Designing a minibinder against a DUF2185 protein

The target is a DUF2185 domain-containing protein from Sphingosinicellaceae.

Target sequence: MTVDVGDFCLVDQCILTDGVKVGFLYREPPEPGEPHGDSGWSIRGEAGDATDAEIDARAIAYVPLAAVLAVDDSWRHLVDSSPGSAFARSPRTWKFEAVDPDAE

Starting binder sequence: QKYLKYKIKFLLHRIRRKLRAMDDDDDDEEELEKLIKRLIKRIKKMVEKGYSSKTIIKFLKKLFKILSMKLKKKKKKQ

In silico complex, binder last:
Amino acid sequence: MTVDVGDFCLVDQCILTDGVKVGFLYREPPEPGEPHGDSGWSIRGEAGDATDAEIDARAIAYVPLAAVLAVDDSWRHLVDSSPGSAFARSPRTWKFEAVDPDAE
Amino acid sequence: QKYLKYKIKFLLHRIRRKLRAMDDDDDDEEELEKLIKRLIKRIKKMVEKGYSSKTIIKFLKKLFKILSMKLKKKKKKQ
Repeated sequence: MTVDVGDFCLVDQCILTDGVKVGFLYREPPEPGEPHGDSGWSIRGEAGDATDAEIDARAIAYVPLAAVLAVDDSWRHLVDSSPGSAFARSPRTWKFEAVDPDAE
Repeated sequence: QKYLKYKIKFLLHRIRRKLRAMDDDDDDEEELEKLIKRLIKRIKKMVEKGYSSKTIIKFLKKLFKILSMKLKKKKKKQ
């Protein structure tokens, strides 16, 4: 089923404001009853040269999927992935690869 | 292993949003911050005791489910 890009997601704010590209994203079952709709997507910016402490300090925004796609369209082909899916951008190829979001 | 750490951060944010939604009155922001700080402190103690990231995530997901059920019950109160 096609996701409604008006549904909201959690995203690192730096993707929206600072030109940081999507680096890791995962989808959980959408939460019912959310006022704007919940896509289930959680979207993290690529790490780049940031330290773990800098990444931990990144602010989180709650916005429509469309807002994320407007600033970084590189993951659009993944947007309809089923809940349970996770993807990480390879720093070597810059392409997204499916990953196990629960791997330790 | 890094993916679980990111899930914890985002799950905490979802819990914060549920707690805020349960309190229709924005005047209690200070109390909400106290609750979140206590939850973070609890998570830090679990890490210190050697609890795995998967165990911490299970704990937070259970809490999220409880909050979600309380919100549904509140909405049914008509």

All structures and binding outcomes here are computed predictions rather than measurements.

1. After p.Lys61Met and p.Lys72Arg, the binder is predicted to hold the target about as tightly as the parent sequence, the best design so far, does. In binder helix 3, position 61 loses its salt bridge to target Glu28, while Arg72 gains one to target Glu31, so the changes may cancel. Only improvements are carried forward, and the starting design remains the parent.

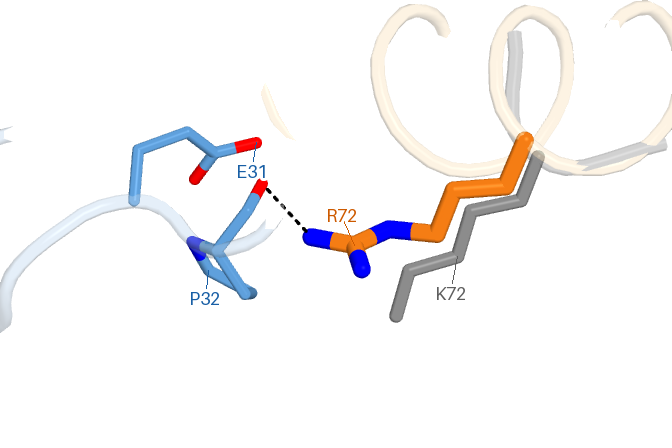
Close-up of p.Lys72Arg, with the old side chain gray, the new one orange, and target Glu31 and Pro32 blue. Dashes in these pictures mark polar contacts in a single prediction; the description keeps to bonds found in a majority of the models.

2. Judged against the parent sequence, p.Tyr3Glu with p.Arg17Phe confers greatly diminished predicted binding. In the parent's helix 1, Tyr3 rests against target Phe24 and Val99, and Arg17 pairs with target Glu34. The variant cannot be placed reliably, but a charge on a greasy patch and a lost ion pair are both plausible costs.

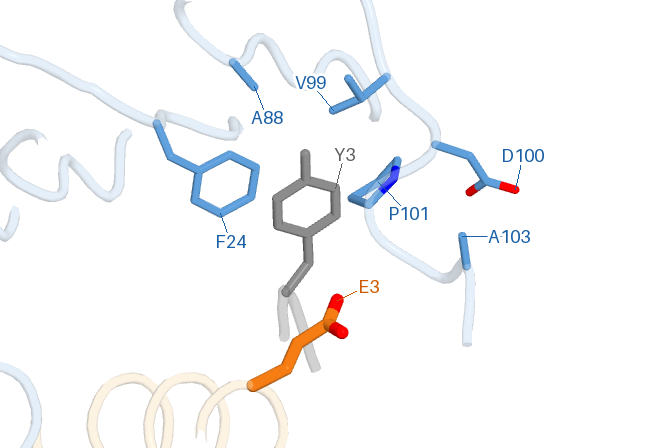
The p.Tyr3Glu swap, overlaid on the parent's pose, near target Phe24, Ala88 and Val99.

3. In the p.Ser53Asn variant, predicted recognition of the target is improved over the parent sequence. Ser53, in binder helix 3, has no lasting contact, and Asn53 only grazes target Glu104, so the contacts do not explain the gain. The swap is kept.

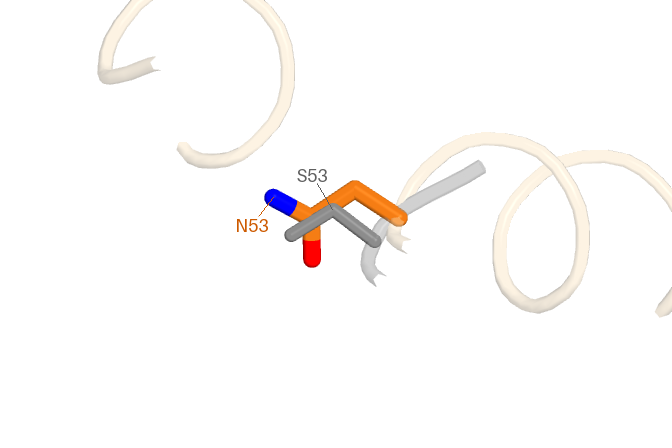
The p.Ser53Asn swap, with no target residue near enough to draw.

4. After p.Phe10Met and p.Arg17Asn, the binder is expected to hold the target more loosely than the parent sequence does. Binder Met10 keeps much of the ring's packing and adds target Val11, but leaves target Tyr26 and Ile43. Neutral Asn17 gives up the binder's salt bridge to target Glu34. Either swap could be responsible.

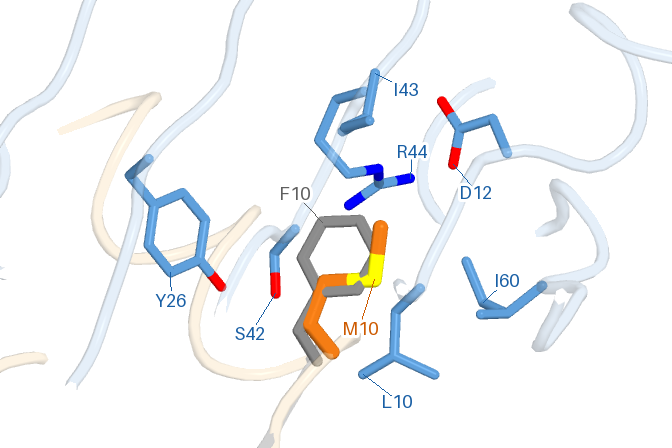
The p.Phe10Met swap among target Leu10, Tyr26, Ile43 and Ile60.

5. Judged against the parent sequence, p.Tyr6Leu with p.Phe64Ile confers diminished modelled binding. In binder helix 1, Leu6 still meets target Phe24, but hydrogen-bonds to target Arg44 through its backbone, having no hydroxyl. In binder helix 3, Ile64 loses the ring's contact with target Glu31. The smaller side chains may cover this surface less well.

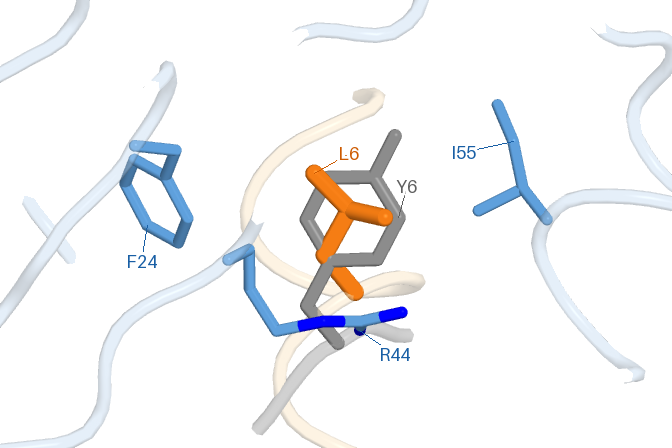
The p.Tyr6Leu swap beside target Phe24, Arg44 and Ile55.

6. In the variant with p.Gln1Leu and p.Tyr3His, predicted recognition is poorer than in the parent sequence. The binder's first residue loses its faint contact with the target's tail, and its His3 keeps target Phe24 but loses Ala88 and Val99. A smaller, more polar ring may suit this hydrophobic patch less, though neither swap is tested alone.

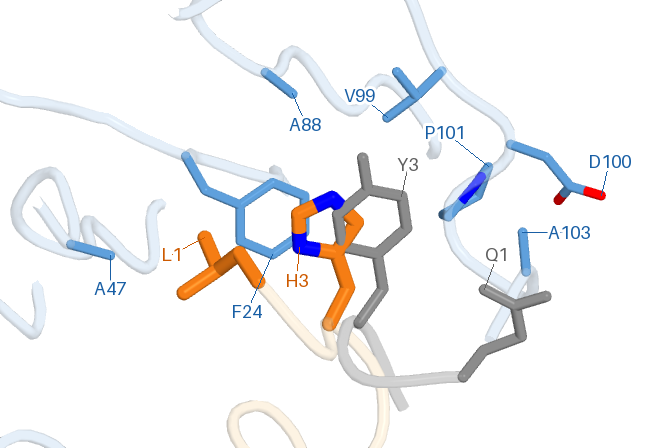
The p.Tyr3His and p.Gln1Leu swaps with target Phe24, Ala88, Val99 and Ala103.

7. After p.Gln1Phe and p.Lys7Arg, the binder is predicted to hold on more loosely than the parent sequence does. Its Phe1 skims the target's tail, as glutamine does. In binder helix 1, Arg7 keeps lysine's contacts and adds a salt bridge to target Glu28 and a hydrogen bond to the target Pro101 backbone. Losses elsewhere, including binder Lys54's hydrogen bond to target Asp102, may offset these, but the contacts give no clear explanation.

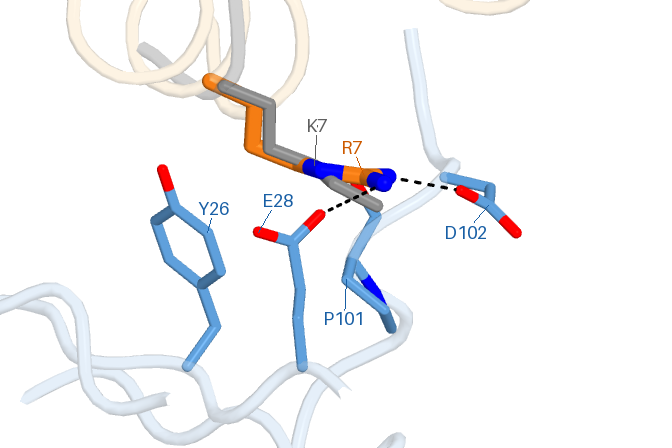
The p.Lys7Arg swap among target Tyr26, Glu28, Pro101 and Asp102.

8. Judged against the parent sequence, p.Lys7Met confers essentially no change in computed binding. Methionine loses the salt bridge to target Asp102 but still lies against target Tyr26 and Pro101. This suggests that lysine's hydrocarbon stem does much of the work here. The parent keeps Lys7.

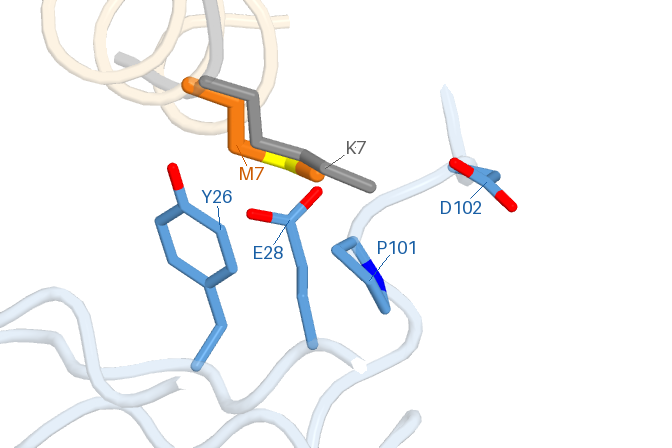
The p.Lys7Met swap among target Tyr26, Glu28, Pro101 and Asp102.

9. In the variant with p.Lys2Thr and p.Phe10Met, predicted recognition is improved over the parent sequence. Binder Thr2 brushes target Arg44, where lysine has no stable contact, and packing at binder position 10 narrows to target Leu10 and Ile60. Meanwhile binder Tyr6 gains a hydrogen bond to target Asp12 and contact with target Tyr26. Flexible methionine may leave room for that tyrosine, but the same swap appears in the poorer variant of trial 4, so the credit belongs to the pair. Both are kept.

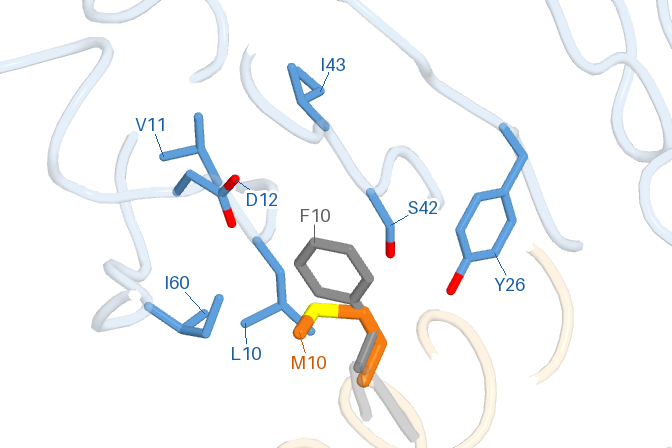
The p.Phe10Met swap with target Leu10, Asp12, Tyr26 and Ile60.

10. After p.Tyr3Met and p.Lys7Met, the binder is expected to hold on far more loosely than the parent sequence does. Its Met3 still reaches target Phe24 and Val99, but salt bridges from binder positions 7 and 5 to target Asp102 and Asp56 disappear. Since p.Lys7Met alone is neutral in an earlier parent, suspicion falls on the lost aromatic ring or on the combination.

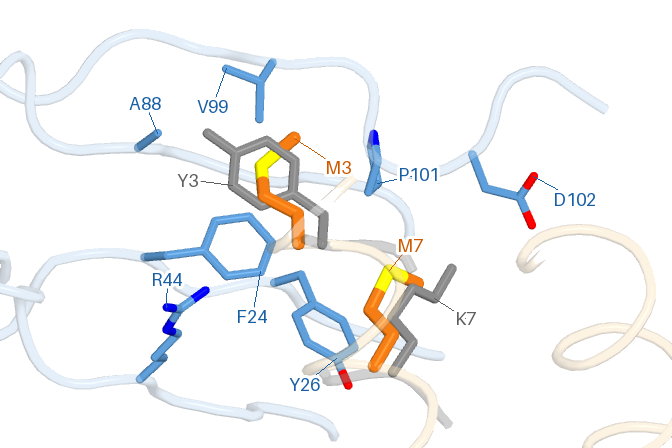
The p.Tyr3Met and p.Lys7Met swaps with target Phe24, Tyr26, Val99 and Asp102.

11. Judged against the parent sequence, p.Lys18Val with p.Ser68Asp confers greatly diminished predicted binding. The parent's Lys18, in helix 1, pairs with target Glu31 and Glu34, and its Ser68, in helix 3, hydrogen-bonds to that same Glu31. No dependable placement emerges for the variant. Removing a positive charge and adding a negative one probably makes this acidic target loop repel the binder.

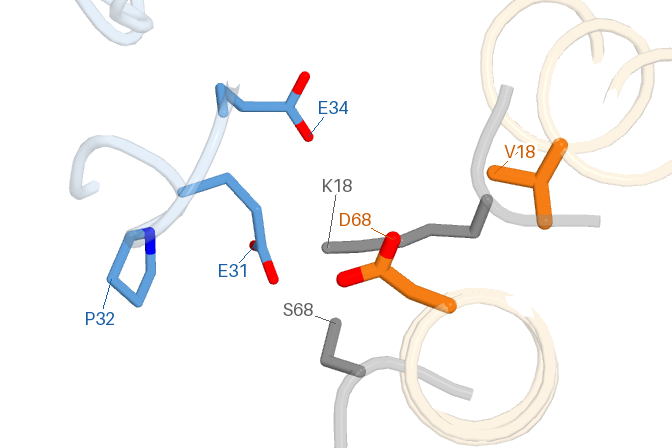
The p.Ser68Asp and p.Lys18Val swaps with target Glu31, Pro32 and Glu34.

12. In the variant with p.Gln1Ser and p.Lys5Arg, modelled recognition is improved over the parent sequence. Where glutamine only grazes target Glu104, binder Ser1 settles against it and hydrogen-bonds to the target Ala103 backbone. In binder helix 1, Arg5 keeps the salt bridge to target Asp56 and adds one to target Asp52, plausibly because its broad guanidinium group can span both. Either swap may contribute, and both are kept.

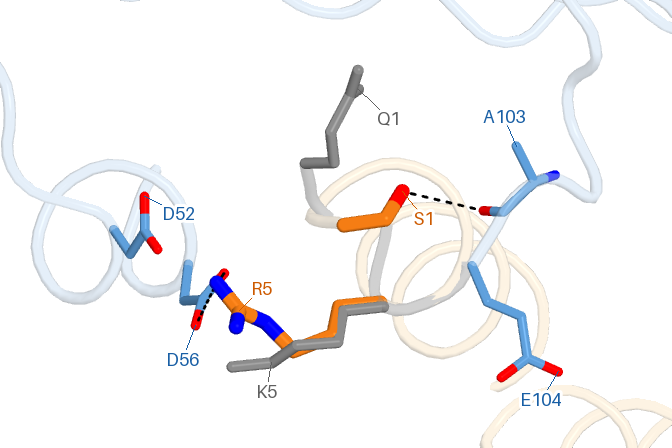
The p.Gln1Ser and p.Lys5Arg swaps with target Asp52, Asp56, Ala103 and Glu104.

13. After p.Arg5Leu and p.Lys9Gln, the binder is predicted to hold on far more loosely than the parent sequence does. Its Leu5 abandons target Asp52 and Asp56. One helical turn along, binder Gln9 trades lysine's hydrogen bonds to the backbone of target Asp56 and Arg58 for bonds to target Arg44 and Asp56. Losing positive charge beside an acidic helix is the likely cost.

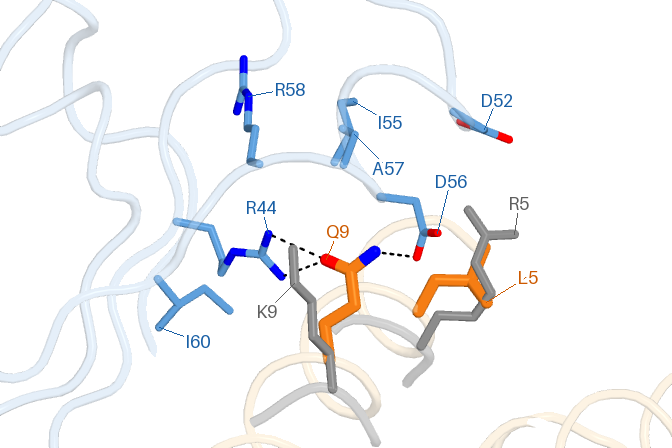
The p.Lys9Gln and p.Arg5Leu swaps with target Arg44, Asp52, Asp56 and Arg58.

14. Judged against the parent sequence, p.Tyr3Trp with p.Lys9Gly confers greatly diminished computed binding. The binder's bulkier Trp3 keeps target Phe24 but exchanges Val99 for Ala88. Its Gly9 loses lysine's hydrogen bonds and may loosen helix 1, and its Ser1 comes off the target's tail. The trial cannot separate these effects.

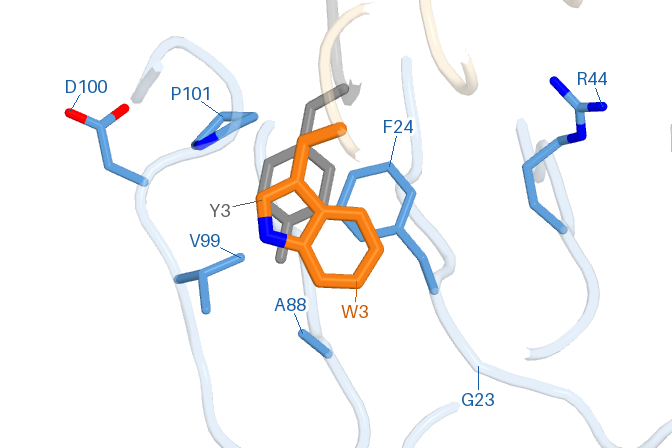
The p.Tyr3Trp swap near target Phe24, Ala88 and Val99.

15. In the variant with p.Tyr3Leu and p.Arg14Lys, predicted recognition is poorer than in the parent sequence. Binder Leu3 touches target Phe24 but misses Val99. Farther along binder helix 1, Lys14 stays against target Leu10 but shifts the salt bridge from target Asp38 to Glu28. Reduced hydrophobic cover, the changed pairing or both may matter.

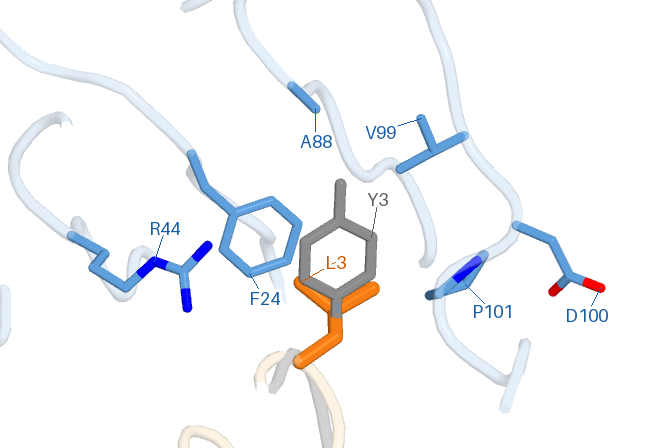
The p.Tyr3Leu swap near target Phe24, Ala88 and Val99.

16. After p.Lys9Glu and p.Arg17Gln, the binder is expected to hold on far more loosely than the parent sequence does. Its Glu9 cannot donate lysine's hydrogen bonds and puts a negative charge beside target Asp56. Its Gln17 still leans on target Tyr62, but loses the hydrogen bond there and the salt bridge to target Glu34. Both swaps probably worsen the charge match.

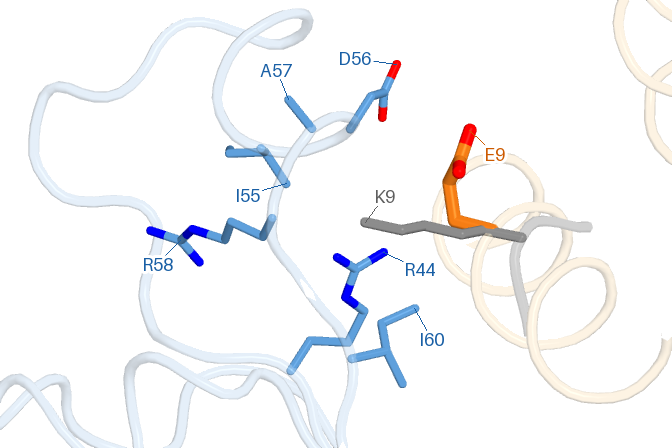
The p.Lys9Glu swap beside target Asp56, Arg58 and Ile60.

17. Judged against the parent sequence, p.Tyr6Trp with p.Lys7Tyr confers greatly diminished predicted binding. Binder Trp6 still packs broadly but lacks tyrosine's hydrogen bonds to target Asp12 and the Ile43 backbone. Binder Tyr7 replaces the salt bridge to target Asp102 with a hydrogen bond to target Glu28, which loses its pairing with binder Lys61. Added bulk seems a poor substitute for these polar contacts.

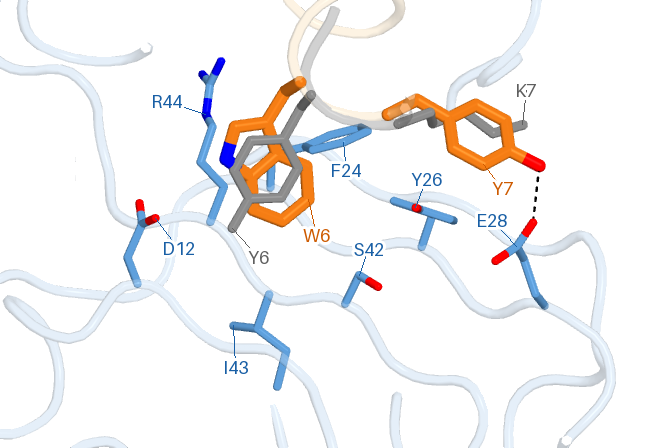
The p.Tyr6Trp and p.Lys7Tyr swaps with target Asp12, Tyr26, Glu28 and Ile43.

The best design comes from trial 12 and carries p.Gln1Ser, p.Lys2Thr, p.Lys5Arg, p.Phe10Met and p.Ser53Asn. It is predicted to bind far better than the start, with a confidently modelled interface.

Final binder sequence: STYLRYKIKMLLHRIRRKLRAMDDDDDDEEELEKLIKRLIKRIKKMVEKGYSNKTIIKFLKKLFKILSMKLKKKKKKQ

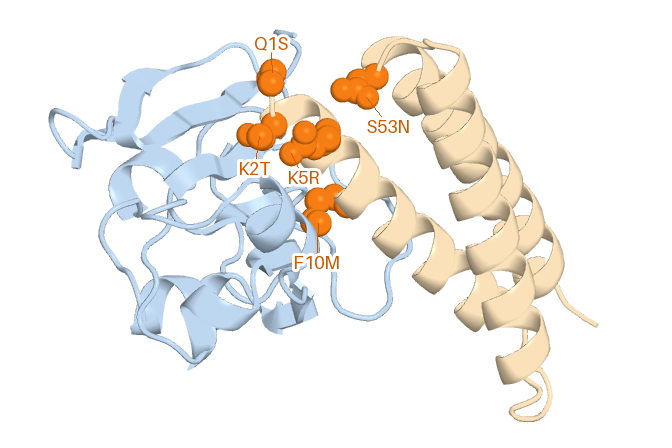
The whole final complex, with the target pale blue, the binder pale orange and side chains that differ from the start as orange spheres.

The predictions favor a binder whose helix 1 combines close packing with positive charge. For packing, they favor binder Tyr3 against target Phe24 and Val99, binder Tyr6 bonded to target Asp12 and Ile43, and binder Met10, accompanied by Thr2, against target Leu10 and Ile60. Binder position 7 appears to accept a long, flexible lysine or methionine. Small polar Ser1 suits the target's tail, and binder Asn53 helps for no evident structural reason.

For charge, they favor binder Arg5 and Lys9 near target Asp52 and Asp56, binder Arg14 at target Asp38, and binder Arg17 and Lys18 at the target's Glu31 and Glu34 loop, supported by Phe64 and Ser68 of binder helix 3. They disfavor replacing either tyrosine, neutralizing binder positions 5, 9, 17 or 18, and placing acids at binder positions 3, 9 or 68. Most swaps come in pairs, so this overall pattern is firmer than the verdict on any single position.